# Replacements in a minibinder against an SCP2 domain-containing protein

The target was an SCP2 domain-containing protein from Methylobacteriaceae.

Target sequence, possibly a single domain: MSPGETRPEPSEADILERLLDVPELSRAAMRETPMRRFVDVECLVGTFRAGVHLSIRSGEVVAAEPGPILMRSWRFAYRATPEAWQEHWRSVPRAGFHDLLAMTKRRVATLEGDLHPFLANLQFFKDLLALPRAERPGGAA

Starting minibinder: NEEIIEFYRQAIKDLIDEEDDEDYQKITKLMEEYKKDPSEEKAEKIKNESIKILIKYLKKDSEQ

All structures and binding outcomes here were computed predictions, with no measured affinities behind them.

## 1. Leu54→Phe + Leu58→Gln

Leu54→Phe + Leu58→Gln was predicted to diminish binding, so the starting design remained the incumbent. Both leucines sat in the binder's third helix, where Leu54 rested against target Leu119 and Leu58 against target Leu101, Leu115 and Leu119. The new design had no reliable binding arrangement. A bulky ring and a polar amide might each have suited this leucine patch poorly.

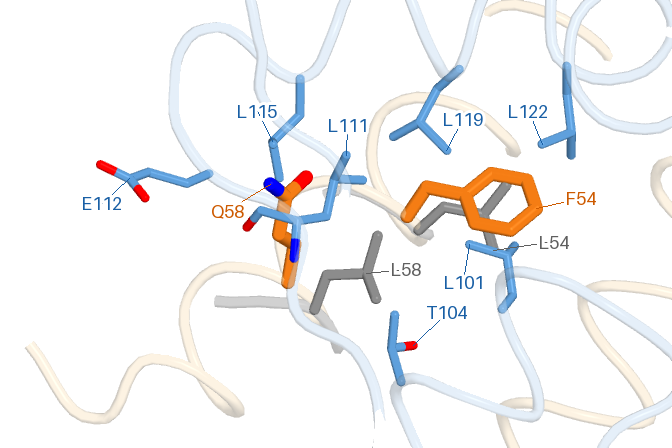
Leu54→Phe + Leu58→Gln laid onto the incumbent's pose, with old side chains gray, new ones orange and target residues, including Leu101, Leu115 and Leu119, blue. These views use one predicted model apiece and draw its polar contacts as dashes; only those that persist from model to model count as bonds in the text.

## 2. Asp17→Gln + Asp61→Val

Asp17→Gln + Asp61→Val left predicted binding about the same and was not kept. In a binder loop, Asp17 had formed a salt bridge with target Lys105, which neutral Gln17 only grazed. Third-helix position 61 stayed in marginal contact, and binder Gln64 lost its hydrogen bond to target Arg107. Either these polar links contributed little, or valine offset their loss.

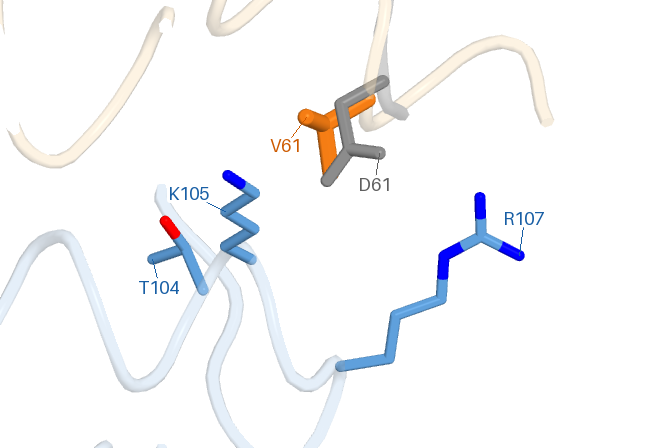
Asp61→Val near target Thr104, Lys105 and Arg107.

## 3. Asp17→Trp + Ile51→Met

Predicted binding diminished with Asp17→Trp + Ile51→Met. The incumbent's Ile51, in the third helix, lay against target Leu119 and Ala120. The new design could not be placed with confidence, but tryptophan could not have preserved the salt bridge to target Lys105, and flexible methionine may have fitted less snugly than branched isoleucine.

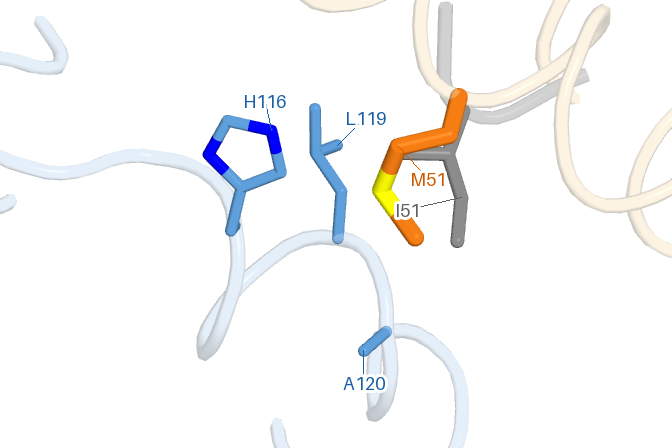
Ile51→Met with target His116, Leu119 and Ala120.

## 4. Leu54→Phe + Leu58→Ala

Leu54→Phe + Leu58→Ala was expected to diminish binding. Its position on the target was uncertain. Alanine was probably too short to fill the space Leu58 had occupied among target Leu101, Leu115 and Leu119, although Phe54, shared with design 1, could equally have explained both results.

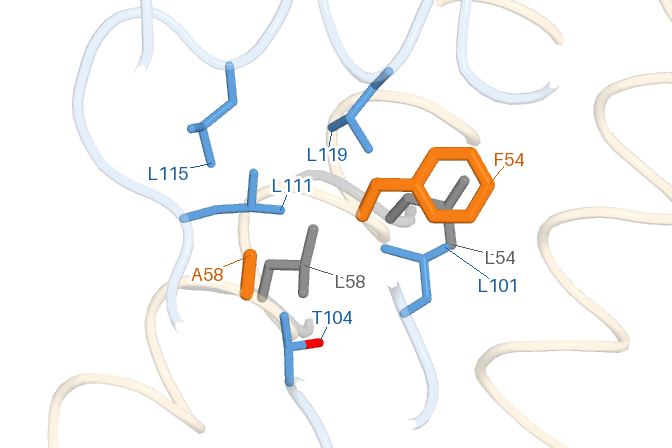
Leu54→Phe + Leu58→Ala beside target Leu101, Leu115 and Leu119.

## 5. Leu58→Asn + Gln64→Asp

For Leu58→Asn + Gln64→Asp, the prediction was diminished binding. No dependable pose emerged. Asparagine put an amide, costly to bury without hydrogen-bond partners, where leucine had met the target's hydrophobic patch. At the binder's tail, Gln64 had hydrogen-bonded to target Arg107; aspartate could in principle attract that arginine, but any such benefit was insufficient.

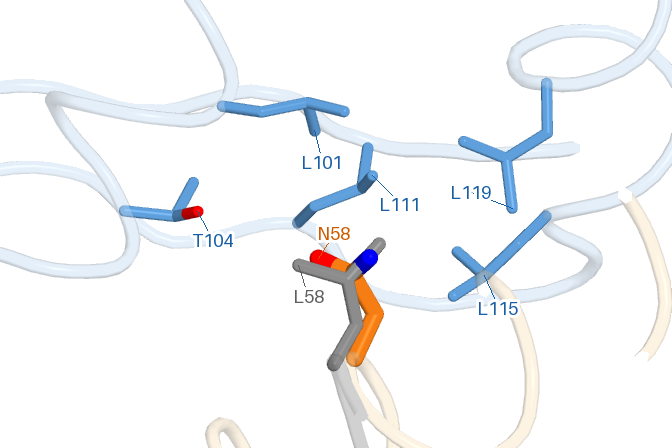
Leu58→Asn among target Leu101, Leu111, Leu115 and Leu119.

## 6. Asp14→Glu + Leu54→Phe

Asp14→Glu + Leu54→Phe diminished modelled binding. In the incumbent's first helix, Asp14 made a backbone hydrogen bond to target Lys105 while lying near the like-charged target Asp99. Glutamate retained that negative charge. As with the other Phe54 designs, no trustworthy pose resulted, which cast suspicion on the ring without isolating its effect.

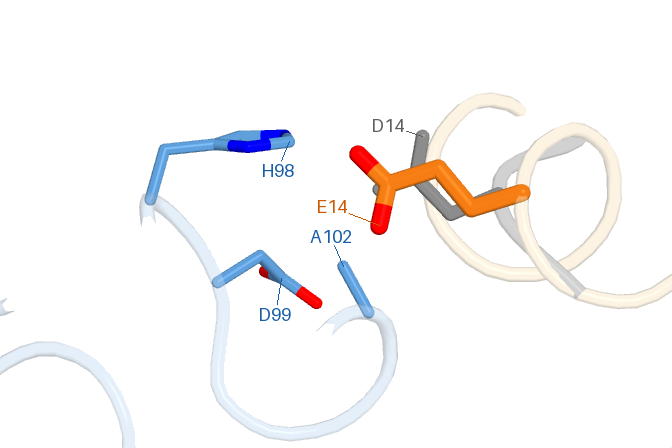
Asp14→Glu laid onto the incumbent's pose, near target His98, Asp99 and Ala102.

## 7. Tyr8→Gln + Ala11→Gly

The first-helix pair Tyr8→Gln + Ala11→Gly was predicted to diminish binding. Tyr8 had donated a hydrogen bond to the backbone of target Leu119 and leaned on target Leu122, while Ala11 only skimmed the surface. The new contacts could not be established. Losing the aromatic side chain, or loosening the helix with glycine, offered plausible explanations.

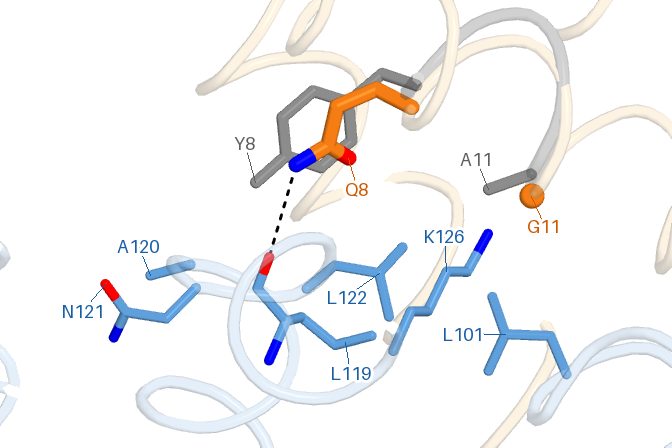
Tyr8→Gln + Ala11→Gly facing target Leu101, Leu119 and Leu122.

## 8. Ile51→Phe + Asp61→Glu

With Ile51→Phe + Asp61→Glu, computed binding diminished. The design found no convincing placement. Phenylalanine may have been too large for isoleucine's seat on target Leu119 and Ala120. Glutamate lengthened an acidic side chain that had only brushed target Lys105 and Arg107, and its share was unclear.

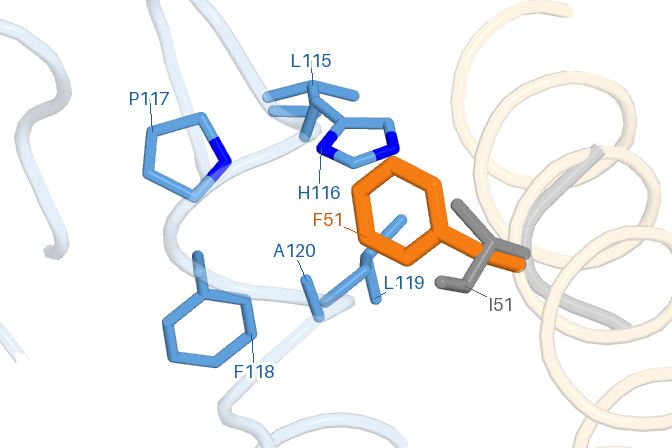
Ile51→Phe laid onto the incumbent's pose, beside target His116, Leu119 and Ala120.

## 9. Ile51→Val + Leu54→Asn

Ile51→Val + Leu54→Asn was expected to diminish binding relative to the incumbent. Both original residues had covered target Leu119. Valine removed a carbon and asparagine introduced polarity, so that hydrophobic cover probably thinned, though the pose was too uncertain to confirm it.

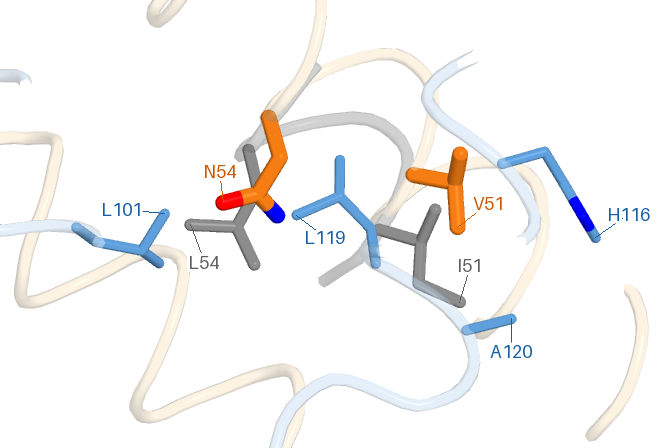
Ile51→Val + Leu54→Asn with target Leu101, His116, Leu119 and Ala120.

## 10. Tyr8→Glu + Leu54→Gln

Diminished binding was predicted for Tyr8→Glu + Leu54→Gln. Tyr8 and Leu54 had converged on target Leu119 from different helices. Charged glutamate could not donate tyrosine's hydrogen bond, and glutamine was a polar substitute for leucine. Without a credible pose, these remained inferences from chemistry.

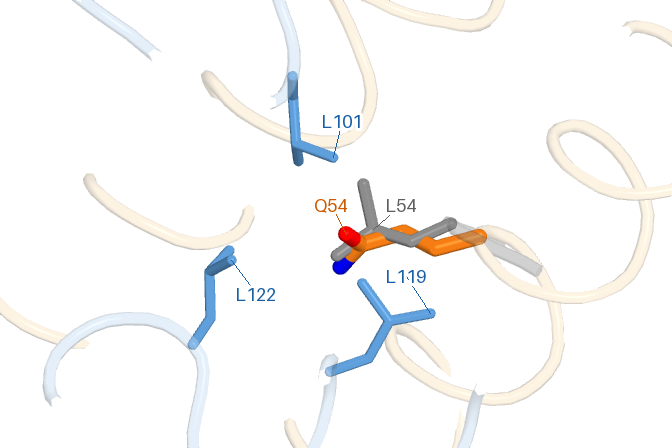
Leu54→Gln near target Leu101, Leu119 and Leu122.

## 11. Asp14→Tyr + Ile55→Tyr

Predicted binding was essentially unchanged by Asp14→Tyr + Ile55→Tyr, and the starting design stayed the incumbent. Tyr14 removed the like-charge pairing, hydrogen-bonded to target His98 and lay against target His98, Asp99 and Ala102. In the third helix, Tyr55 reached target Leu115 and His116 as well as Leu119. Binder Leu58 and Lys59 also gained contacts. The contacts did not explain why this broader interface brought no advantage.

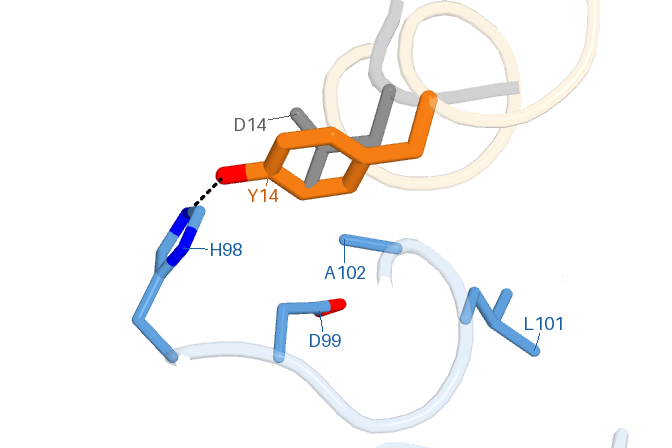
Asp14→Tyr with target His98, Asp99, Leu101 and Ala102.

## 12. Glu3→His + Asp61→Ile

Glu3→His + Asp61→Ile was predicted to boost binding greatly, and this design became the incumbent. Where Asp61 had made only glancing contact, Ile61 settled against target Lys105 and formed a backbone hydrogen bond to target Arg107. Lysine's hydrocarbon stem can accommodate a nonpolar neighbor, and isoleucine may have reached it better than the smaller valine of design 2. First-helix position 3 made no lasting target contact before or after, but an indirect contribution, perhaps through charge, could not be excluded.

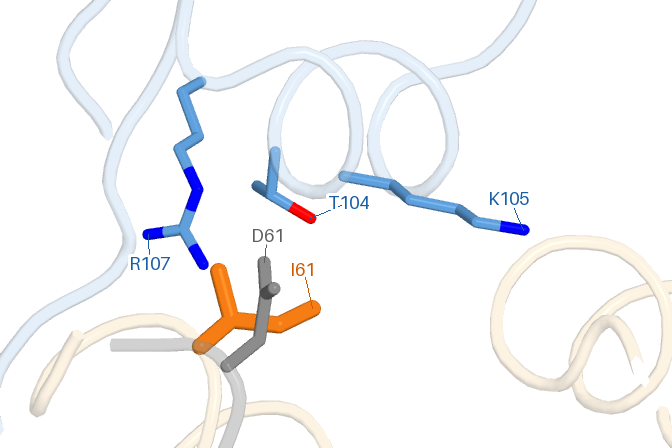
Asp61→Ile beside target Thr104, Lys105 and Arg107.

## 13. Leu58→Val + Ser62→Gln

Leu58→Val + Ser62→Gln boosted predicted binding, and both replacements were carried forward. Ser62 had not consistently engaged the target; the longer Gln62 reached from the third helix to a target strand, resting on Thr110 and hydrogen-bonding to the Leu111 backbone. Val58 gave up target Leu101 and Leu119, kept Leu115 and added Leu111. Unlike glutamine, alanine and asparagine, it retained branched hydrophobic bulk, which may explain why it was tolerated.

Elsewhere, binder Leu15 met target Lys105 and binder Lys59 met target Leu115, while binder Lys47 lost its hydrogen bond to the backbone of target Ala120.

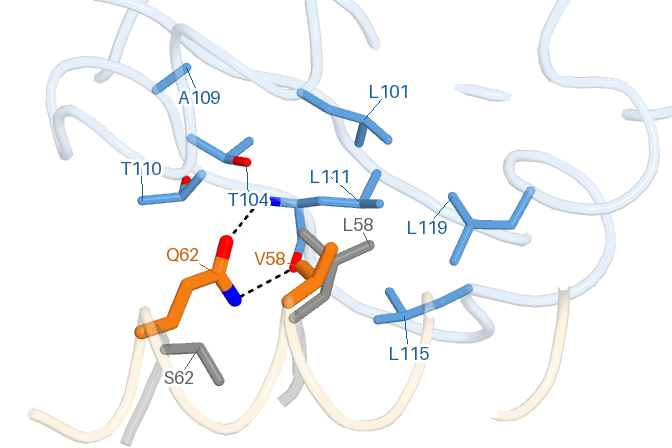
Leu58→Val + Ser62→Gln with target Thr110, Leu111, Leu115 and Leu119.

## 14. Asp17→His + Ile51→Ala

Asp17→His + Ile51→Ala was predicted to diminish binding sharply. The incumbent's Ile51 now spanned target His116, Leu119 and Ala120, whereas alanine reached only Ala120. His17 exchanged the salt bridge with target Lys105 for a hydrogen bond. Since design 2 had tolerated losing that bridge, the truncation at 51 seemed the likelier cause, although the surrounding sequence differed.

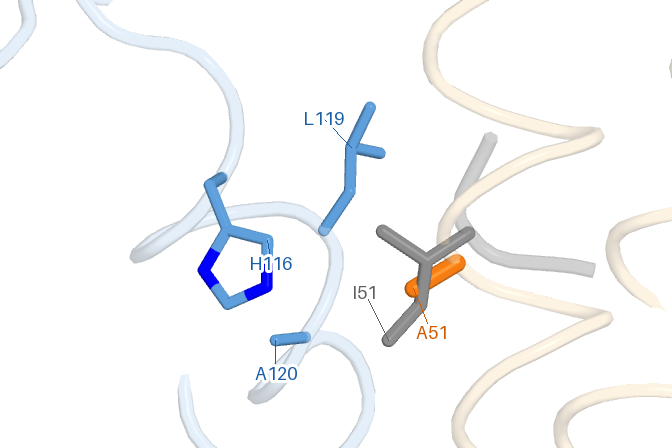
Ile51→Ala opposite target His116, Leu119 and Ala120.

## 15. Ile4→Val + Asp14→Gly

For Ile4→Val + Asp14→Gly, the prediction was a boost in binding, making it the incumbent. Gly14 kept the backbone hydrogen bond to target Lys105, which required no side chain. Next to it, binder Leu15 shifted from target Lys105 to Leu101, and binder Ile16 gained a backbone hydrogen bond to Lys105. Glycine may have let the end of the first helix settle differently. Position 4 had no persistent target contact in either form, though its effect could not be separated.

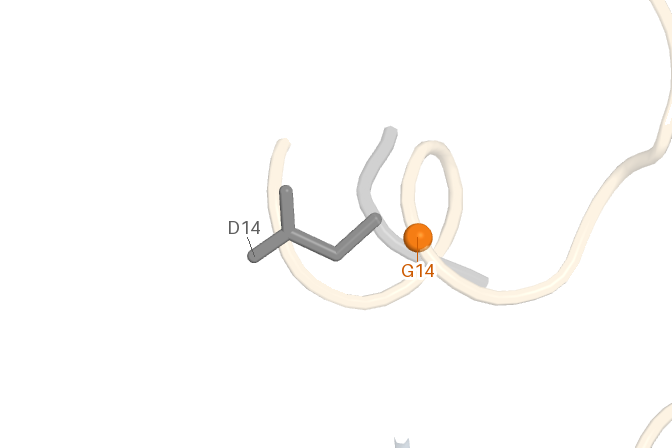
Asp14→Gly, with no target residue close enough to be drawn.

## 16. Gln10→Asp + Lys47→Ile

Gln10→Asp + Lys47→Ile made little difference to computed binding and was not retained. First-helix position 10 stayed out of regular contact. In the third helix, Lys47 by now only brushed target Ala120, and isoleucine did not engage the target. Binder Ile51 lost its contact with target His116 without evident cost. Both replaced positions appeared peripheral.

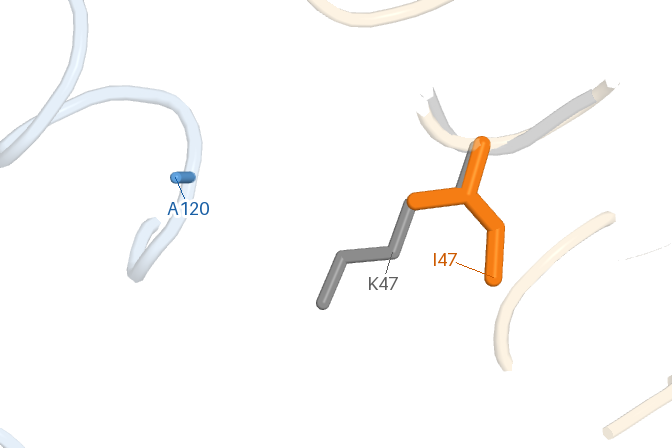
Lys47→Ile near target Ala120.

## 17. Tyr8→Gln + Ala11→Gly

Applied to the current incumbent, Tyr8→Gln + Ala11→Gly was expected to diminish binding severely. Tyr8 had hydrogen-bonded to the backbone of target Leu119 and Ala120, which the shorter Gln8 scarcely reached. Position 11 stayed marginal. Binder Phe7 also lost contact with target Leu122 and Lys126, and binder Ile16 lost its bond to target Lys105, suggesting a disturbance along the first helix. As in design 7, either replacement could have contributed.

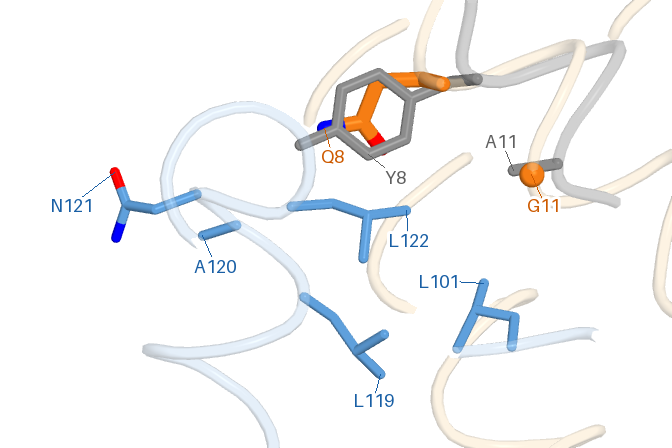
Tyr8→Gln + Ala11→Gly alongside target Leu119, Ala120 and Leu122.

## 18. Phe7→Gly + Ile51→Thr

Modelled binding diminished greatly with Phe7→Gly + Ile51→Thr. The first-helix ring of Phe7 had covered target Leu122, Gln123 and Lys126; glycine offered only a backbone hydrogen bond to Lys126. Thr51 kept isoleucine's partners but brought a hydroxyl to a largely nonpolar site. Binder His3 gained contact with target Gln123, while binder Ile16 lost its bond to target Lys105 and binder Val58 parted from target Leu111. Lost aromatic cover and added polarity may both have mattered.

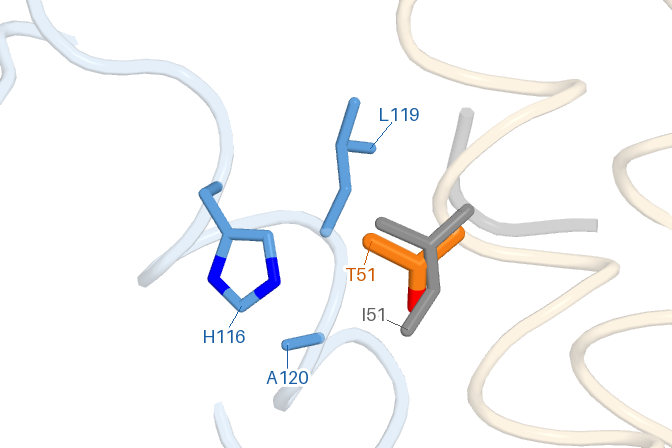
Ile51→Thr against target His116, Leu119 and Ala120.

## 19. Phe7→Asp + Gln62→Ser

Phe7→Asp + Gln62→Ser was predicted to diminish binding, so the incumbent stood. Small, charged Asp7 maintained none of the ring's contacts. Ser62, the starting residue, only grazed target Arg107 and Leu111, giving up glutamine's hold on the strand. Each replacement removed interactions, so neither could be singled out.

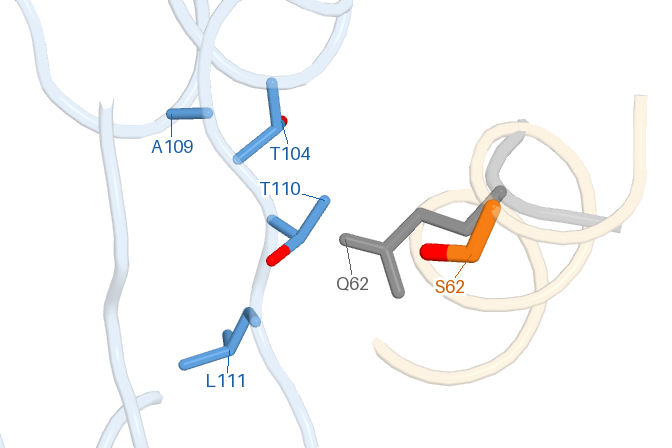
Gln62→Ser near target Ala109, Thr110 and Leu111.

## The best design

Design 15 was the best overall, carrying Glu3→His + Ile4→Val + Asp14→Gly + Leu58→Val + Asp61→Ile + Ser62→Gln. Together these were predicted to boost binding greatly over the start, with a confidently modelled interface.

Final sequence: NEHVIEFYRQAIKGLIDEEDDEDYQKITKLMEEYKKDPSEEKAEKIKNESIKILIKYVKKIQEQ

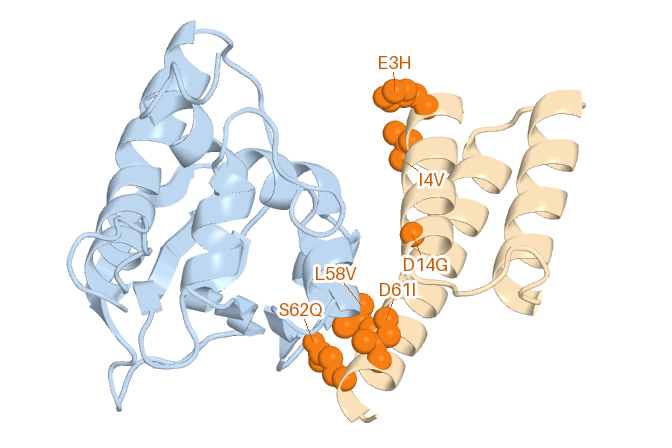
The whole final complex, with the target pale blue, the binder pale orange and side chains that differ from the start as orange spheres.

## What this target wanted

The predictions favored branched aliphatic side chains on the binder's third helix: Ile51, Leu54, Ile55 and Val58 together covered target Leu111, Leu115, His116, Leu119 and Ala120, and position 55 also tolerated tyrosine. Farther along, they favored nonpolar Ile61 against target Lys105 and an amide at 62 long enough to reach the backbone of target Leu111.

On the first helix, the preferred designs kept aromatic Phe7 over target Leu122, Gln123 and Lys126, and Tyr8 bonded to the target backbone. Gly14 and Ile16 held target Lys105 through backbone bonds, beside a possibly dispensable salt bridge from Asp17.

Because replacements came in pairs, single-position lessons remained inferences. The predictions argued against removing the rings at 7 and 8, placing glycine at 11, departing from Ile51 or Leu54, and putting alanine or a polar residue at 58. Extra contacts alone did not guarantee a predicted boost.